# Designing an antibody Fv against an actinomycete metal-dependent phosphohydrolase

The binder covers an arginine-rich helical surface and the adjoining C-terminal tail of a metal-dependent phosphohydrolase from Actinomycetes. All structures and binding outcomes here are computed, and none has been measured.

Target: MTIPTPIRTDLTQRWNEPHRKHHNQRHLDEVLAALETLRGAGLEFAERPVVLAAWFHDAIYDPAGSDNEGDSAELARSLLAEDPDRDEVARLVEMTRDHRPADDDANGIALADADFSVLGADPARYDEYAAGVRAEYRHVPDLIFRSTRRGILAEFLTRDHLYASAQAQRLWEEQARANLRREVRSLVRPAG

Starting Fv: VH: QVQLQQWGAGLLKPSETLSLTCAVYGGSLDDYLWSWIRQPPGKGLEWIGEILGPIFTNYNPSLKSRVTISVDTSKNQFSLKLSSVTAADTAVYYCARAGSAGGTVYFGNWGQGTLVTVSS VL: DVVMTQSPLSLPVTPGEPASISCRSSQSLLDSRGNNELDWYLQKPGQSPQLLIYLASERASGVPDRFSGSGSGTDFTLKISRVEAEDVGVYYCMQTFDDPFTFGQGTKVEIK

Co-folded model of the target and the binder:
Amino acid sequence: MTIPTPIRTDLTQRWNEPHRKHHNQRHLDEVLAALETLRGAGLEFAERPVVLAAWFHDAIYDPAGSDNEGDSAELARSLLAEDPDRDEVARLVEMTRDHRPADDDANGIALADADFSVLGADPARYDEYAAGVRAEYRHVPDLIFRSTRRGILAEFLTRDHLYASAQAQRLWEEQARANLRREVRSLVRPAG
Amino acid sequence: QVQLQQWGAGLLKPSETLSLTCAVYGGSLDDYLWSWIRQPPGKGLEWIGEILGPIFTNYNPSLKSRVTISVDTSKNQFSLKLSSVTAADTAVYYCARAGSAGGTVYFGNWGQGTLVTVSS
Amino acid sequence: DVVMTQSPLSLPVTPGEPASISCRSSQSLLDSRGNNELDWYLQKPGQSPQLLIYLASERASGVPDRFSGSGSGTDFTLKISRVEAEDVGVYYCMQTFDDPFTFGQGTKVEIK
């Protein structure tokens, strides 16, 4: 799948911005690899709009910002102004705000599950991911970060499934839940 | 310094619900994991589950369908309910405070234990 | 479930002599940060369990230095350099690497 050279150049610079510790080129590469894994496991989706959406989905990333997903979708509309996939790419990028694609949204399911693939990584990679997130939010005081992060992870754990596709659930669900529980526990106080 | 005191009914009939409460003195429930652990008479220890705040709970899969752990922050207490008990649930039940350091969870403070007997 | 196997299950001791308890896990307890997620507890007669060692080798506050923990991966040891009468009771290892947390079956230490 070929991305137009001017767009690839622009997005490559953004994904390599110095403040990015998790939401960087490695994350993009992992999402793209996860899409290939899901296709190989039998998940059907439209390759071009989903791969473009992966390139755009965190193209604007400011940890202090309020709508990175909306800003990234607007960038996609601008750079893909005359592309037949423009509106689908922008829609998919906005969907990453909550990772809750509709049951019949094949493209949304593929992107959402691939974006969450790092949650199901082996423990060493998950711990790097978690440290990267903390580093991107170092401007947030530790007590507030820990309380907020625990709440987000605990909410994920209340869901019946982290992943929408059967393929991703089979591949990643068990390990992802173990990783989330381990991080939640690491965010409590040491007992005396 | 932190002390845990537990209570609840000690004698149950089969099919009843076990209900125990653990009160925390000298510290807050906030930011710690709180657990229940049981010990059948003359046998070893079994972890039942844990709670952090009102929504993070994690239960031993062998008991998951029958266990509820909850907190009451206004009373600084947490509780255990175990439904549909049988004689196999006869044990001393302990509440405990867990902390975490370097990736391990450890139980540094324990309640005094409550013997719960389920009649046959 | 991770199976924790202790040996011996019964350990008669003479006060003043050293004692050693083994704990073996069915899988490695070494996490991605290099820590072994294993605790040791002592349950004295008629009492609740009390923490002795966490992270395989770290002594809990107030625990005498005659207690030491060692080992890595799947094989762990608790040593008492000179047993005292107050050390009688049942010793348990516990892993926190994987859910559910599981204990060894216990080692009963008693005076000969």

HC and LC mark the binder's heavy- and light-chain residues, numbered sequentially along each chain; residues without a prefix are the target's.

## HC Ser100→Glu

HC Ser100→Glu likely makes the Fv a tighter binder than the starting design. In CDR-H3, the serine only grazes the target. The glutamate forms a salt bridge with Arg146, packs against Ser186 and Val188, and makes backbone hydrogen bonds with Arg189 and Ala191.

These gains apparently outweigh the costs: HC Tyr32 stops packing on Ala191, HC Tyr106 loses its hydrogen bond there, and LC Arg33 nears the like-charged Arg182. The replacement is carried forward.

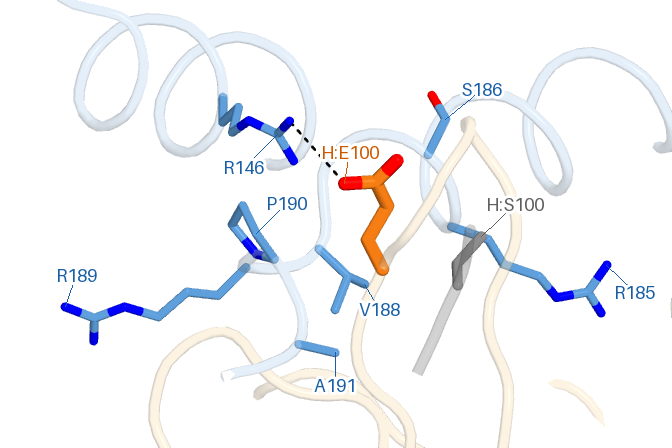
HC Ser100→Glu beside Arg146 and the target's tail, with the old side chain gray, the new one orange and target residues blue. The close-ups each come from a single predicted structure, whose polar contacts are dashed; the description keeps to bonds found in a majority of the models.

## HC Phe56→Tyr

HC Phe56→Tyr leaves the Fv an equally good binder in the prediction. Either ring in CDR-H2 lies against Leu157, Arg181 and Val184, and the added hydroxyl finds no new partner. Phenylalanine stays.

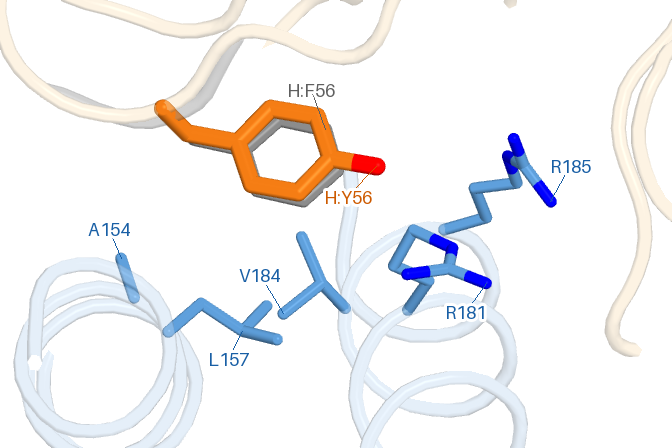
HC Phe56→Tyr with Leu157, Arg181 and Val184.

## LC Asp99→Ser

The next trial evaluates LC Asp99→Ser, and the result is a far looser predicted binder than the best design so far. This CDR-L3 aspartate forms salt bridges with Arg181 and Arg185. With serine, the complex cannot be modelled reliably, which suggests that a neutral hydroxyl is no substitute for the charge. Aspartate stays.

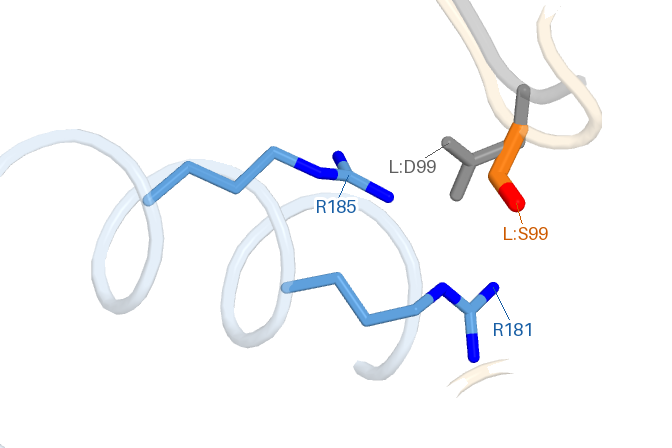
LC Asp99→Ser with Arg181 and Arg185.

## HC Ser28→Pro

With HC Ser28→Pro, the modelled hold on the target is essentially unchanged. Neither residue makes lasting contact from this CDR-H1 position, and any stiffening by proline brings no evident benefit. Serine is retained.

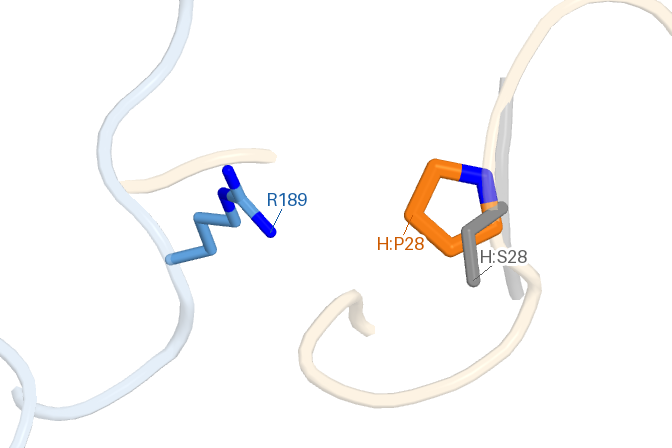
HC Ser28→Pro with Arg189.

## LC Ser32→Asp + LC Asp99→Thr + LC Phe101→Tyr

LC Ser32→Asp + LC Asp99→Thr + LC Phe101→Tyr likely makes the binder much looser, and the set is dropped. Beforehand, LC Ser32 packs on Ala124 and hydrogen-bonds to Asp127, LC Asp99 pairs with Arg181 and Arg185, and LC Phe101 rests on Arg185.

The variant has no dependable pose. Losing the charge at LC 99 could suffice, given the serine result, and an aspartate near Asp127 may add repulsion, but the effects cannot be separated.

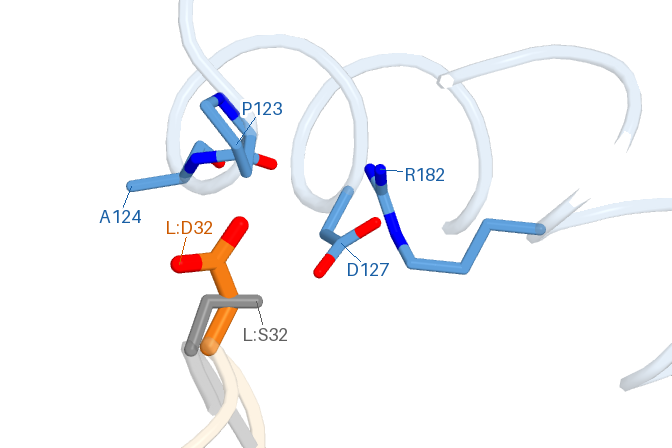
LC Ser32→Asp with Ala124 and Asp127, the variant overlaid on the earlier design's pose.

## HC Phe56→Leu

HC Phe56→Leu leaves a much weaker predicted binder. Leucine keeps Leu157 and Val184 and picks up Ala154, but loses Arg181. HC Ile55 also comes away from Ala154 and Thr158, while HC Glu100 gains packing on Arg185 but loses its salt bridge with Arg146.

Since tyrosine is tolerated, the site seems to need an aromatic ring, whose flat face can lie along an arginine. Phenylalanine remains.

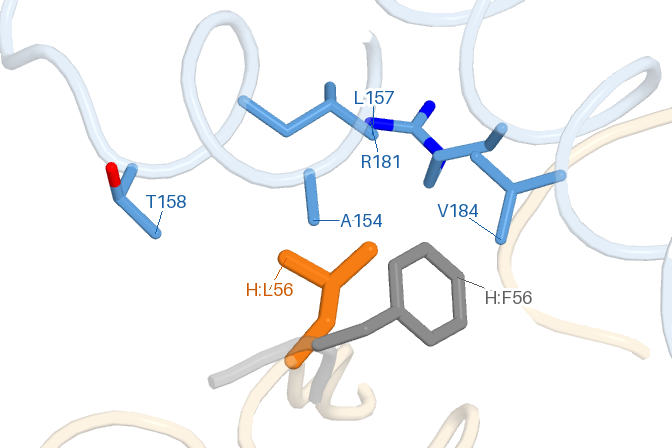
HC Phe56→Leu with Ala154, Leu157, Arg181 and Val184.

## HC Gly99→Val

The trial of HC Gly99→Val yields a tighter predicted binder than the best design so far. Glycine merely brushes the tail from CDR-H3, whereas valine packs against Ala191, plausibly a good match between small nonpolar groups.

Ala191 loses its backbone hydrogen bond with HC Glu100 and its packing with HC Tyr106. However, LC Arg33 no longer sits close to Arg182, which may also help. Valine is carried forward.

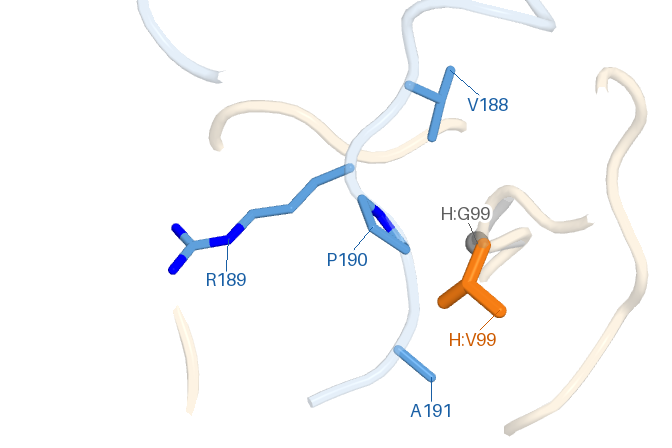
HC Gly99→Val with Val188, Arg189, Pro190 and Ala191.

## HC Glu100→Asp

With HC Glu100→Asp, the computed hold loosens. Aspartate preserves the Arg146 salt bridge, the Val188 packing and the backbone bond with Arg189. It gives up Ser186, and both it and HC Val99 now touch Pro190.

Charge alone therefore seems insufficient. Glutamate's extra methylene may let it reach Arg146 while still lying against the helix end, and it is kept.

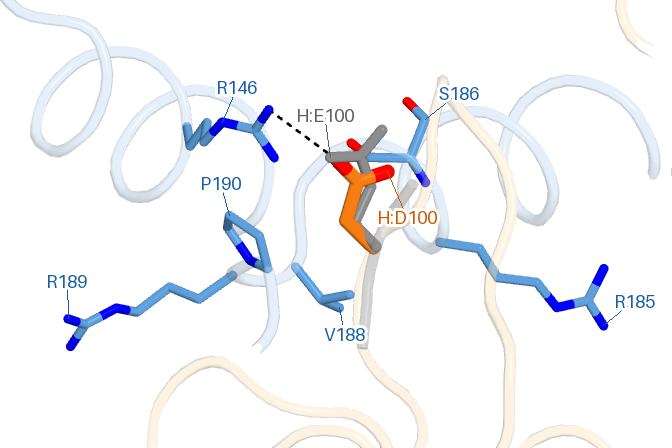
HC Glu100→Asp with Arg146, Ser186, Val188 and Pro190.

## HC Tyr106→Trp

HC Tyr106→Trp likely makes the binder looser than the best design so far. By now this CDR-H3 tyrosine only skims Ala191, and tryptophan makes no persistent contact, although HC Leu52 gains packing on Val188. The contacts do not explain the decline. Tyrosine stays.

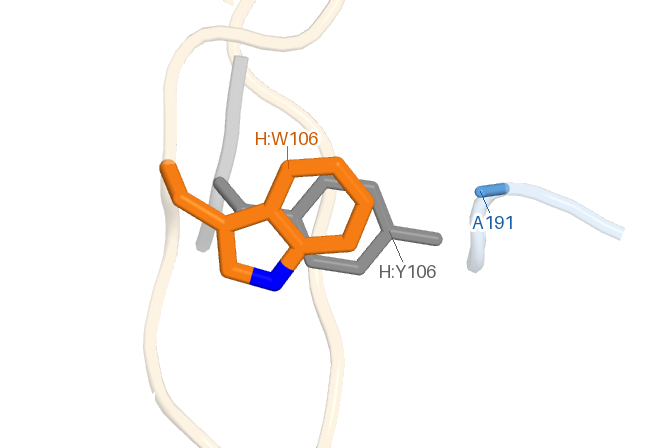
HC Tyr106→Trp with Ala191.

## HC Val105→Ile

HC Val105→Ile leaves the Fv about as good a binder in the model. Valine in CDR-H3 lightly touches Arg185 and Val188, while the longer isoleucine packs on Arg185. The added contact brings no clear return, so valine is retained.

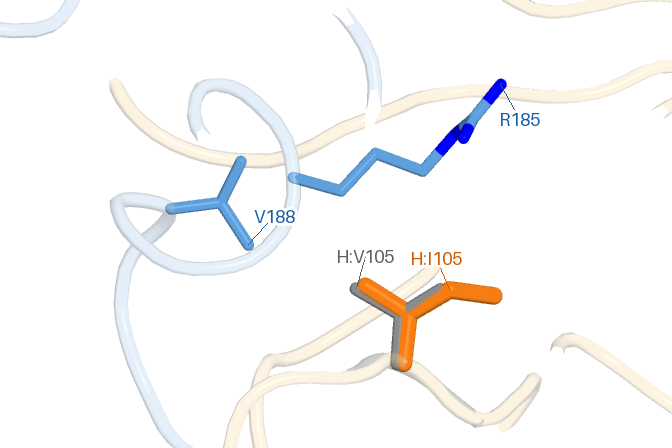
HC Val105→Ile with Arg185 and Val188.

## HC Gly103→Glu

When HC Gly103→Glu is evaluated, the result is a far looser predicted binder. Both residues make only glancing contact with Ser186, so the contacts offer no explanation. CDR-H3 may need glycine's backbone freedom, or may poorly accommodate a charge here. Glycine stays.

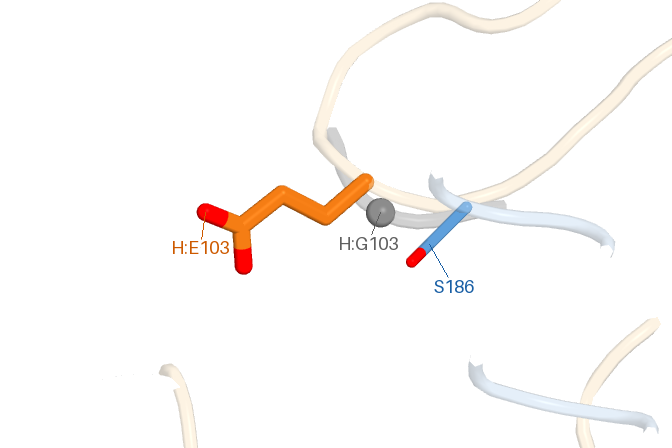
HC Gly103→Glu with Ser186.

## HC Leu33→Tyr

With HC Leu33→Tyr, the predicted hold loosens sharply. The CDR-H1 leucine packs against Arg185 and Val188 in the middle of the interface. Tyrosine gives no credible pose, perhaps because its long, rigid ring cannot fit the same space. Leucine is kept.

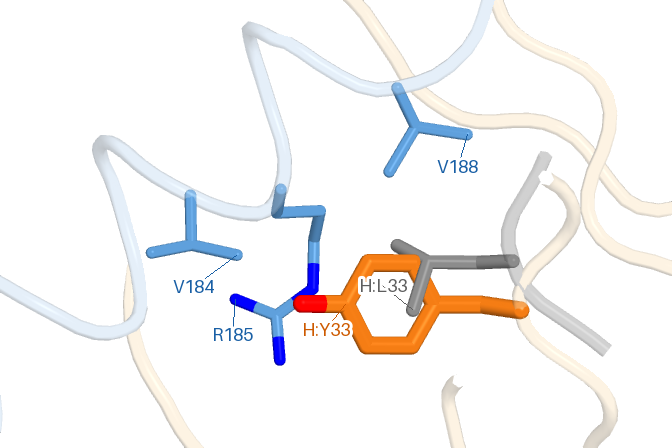
HC Leu33→Tyr with Val184, Arg185 and Val188.

## HC Asp31→Gly + HC Leu52→Val + HC Gly53→Asp

HC Asp31→Gly + HC Leu52→Val + HC Gly53→Asp likely makes the binder tighter than the best design so far. The salt bridge with Arg150 passes from HC 31 in CDR-H1 to HC 53 in CDR-H2, previously out of contact. HC Gly31 sheds the aspartate's packing but keeps the backbone bond with Arg189, and HC 52 switches its packing from Arg150 to Val188.

HC Asp30 gains a backbone hydrogen bond to Arg189, HC Val99 packs on Pro190 and HC Val105 on Val188, while HC Ile55 loses Thr158. A closer fit around the tail may explain the gain, though no single replacement can be credited. All three are carried forward.

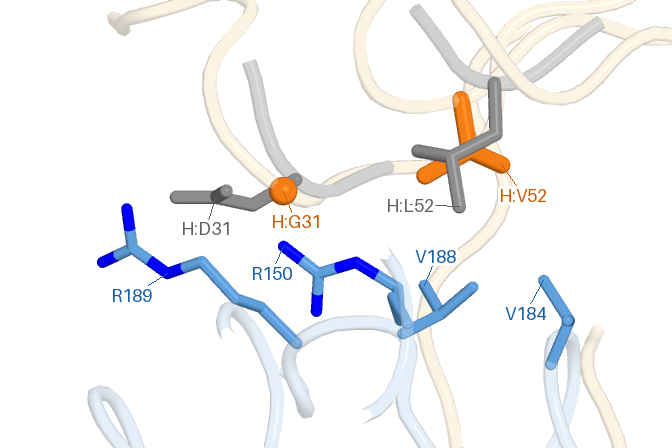
HC Asp31→Gly and HC Leu52→Val with Arg150, Val188 and Arg189.

## HC Leu33→Tyr + LC Arg33→His + LC Asp99→Glu

HC Leu33→Tyr + LC Arg33→His + LC Asp99→Glu leaves a much weaker predicted binder, and none is adopted. The set alters the leucine on Arg185 and Val188, a CDR-L1 arginine that grazes Asp127 and Ser186, and the aspartate bridging Arg181 and Arg185.

No trustworthy pose emerges. The tyrosine alone has that effect earlier, so this trial says little about either LC replacement.

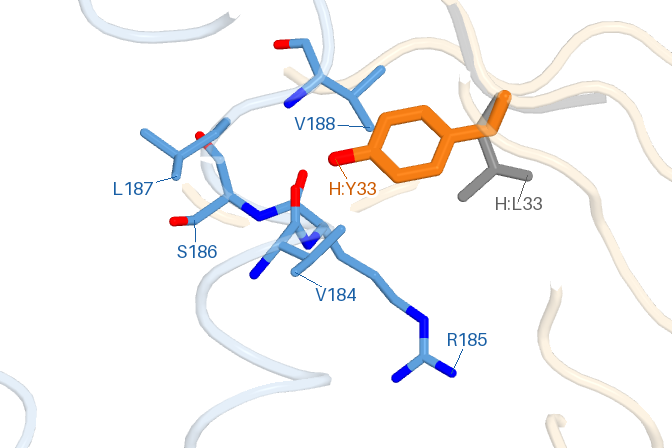
HC Leu33→Tyr with Arg185 and Val188, the variant overlaid on the earlier design's pose.

## HC Asp53→Gln + HC Phe56→Tyr + LC Phe97→Gln

The trial of HC Asp53→Gln + HC Phe56→Tyr + LC Phe97→Gln gives a binder predicted to be about as tight as the best design so far. HC Gln53 replaces the Arg150 salt bridge with a faint contact, and HC Val105 loses its packing on Val188. HC Tyr56 reproduces the phenylalanine's contacts, and LC 97 in CDR-L3 has no regular partner in either form.

The Arg150 bridge may thus be dispensable, unless the other replacements compensate. The set is not adopted.

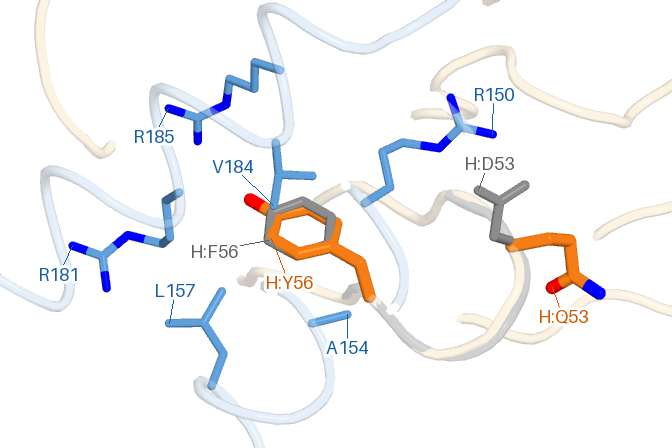
HC Phe56→Tyr and HC Asp53→Gln with Arg150, Leu157, Arg181 and Val184.

## HC Tyr32→Asn

With HC Tyr32→Asn, the modelled hold loosens greatly. The CDR-H1 tyrosine packs on Arg189, whereas asparagine makes no sustained contact. HC Val99 also loses Pro190, and HC Glu100 loses its Arg146 salt bridge and its backbone bond with Arg189. The ring probably holds the tail where CDR-H3 can engage it. Tyrosine stays.

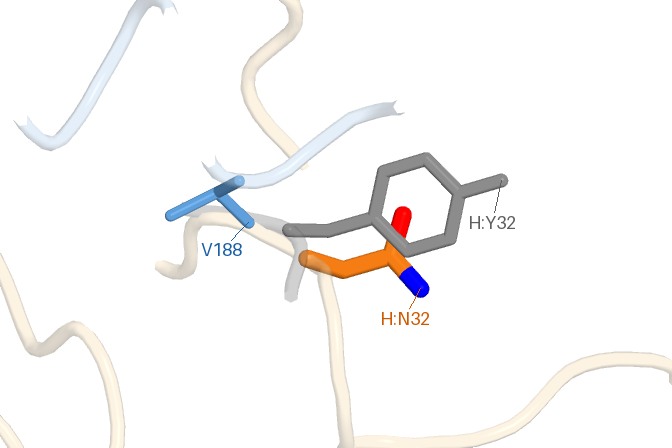
HC Tyr32→Asn with Val188, the old binder overlaid on the new pose.

## The best design and what the target wants

The best design carries HC Asp31→Gly + HC Leu52→Val + HC Gly53→Asp + HC Gly99→Val + HC Ser100→Glu, with LC unchanged. Its interface is confidently modelled, and it is predicted to bind far more tightly than the start.

Final Fv: VH: QVQLQQWGAGLLKPSETLSLTCAVYGGSLDGYLWSWIRQPPGKGLEWIGEIVDPIFTNYNPSLKSRVTISVDTSKNQFSLKLSSVTAADTAVYYCARAVEAGGTVYFGNWGQGTLVTVSS VL: DVVMTQSPLSLPVTPGEPASISCRSSQSLLDSRGNNELDWYLQKPGQSPQLLIYLASERASGVPDRFSGSGSGTDFTLKISRVEAEDVGVYYCMQTFDDPFTFGQGTKVEIK

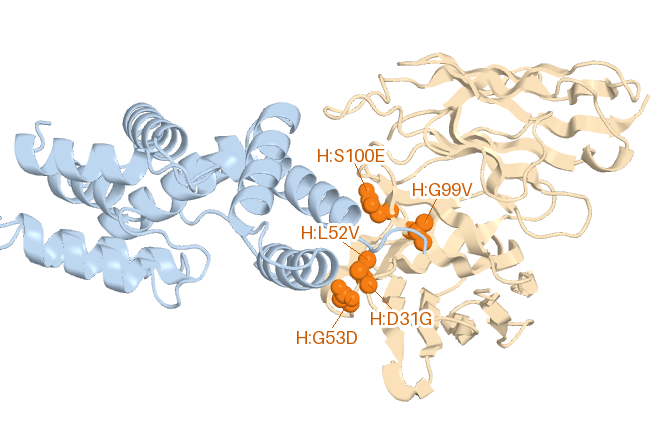
The final complex, with the target pale blue, the binder pale orange and side chains that differ from the start as orange spheres.

The predictions favor well-placed acids against the target's arginines: LC Asp99 for Arg181 and Arg185, and glutamate over aspartate at HC 100 for Arg146. HC Glu50 also pairs with Arg185 but is never varied, and the case for an acid facing Arg150 is less certain.

They also favor aromatic rings at HC 56, over Leu157, Arg181 and Val184, and at HC 32, against Arg189. Aliphatic residues suit the helix end and tail, with HC Leu33 on Arg185 and Val188 and HC Val99 on Pro190 and Ala191.

The models argue against neutralizing LC Asp99, removing either ring, or placing tyrosine at HC 33, glutamate at HC 103 or tryptophan at HC 106. Even on this arginine-rich surface, an added acid appears to help only where it can reach a partner.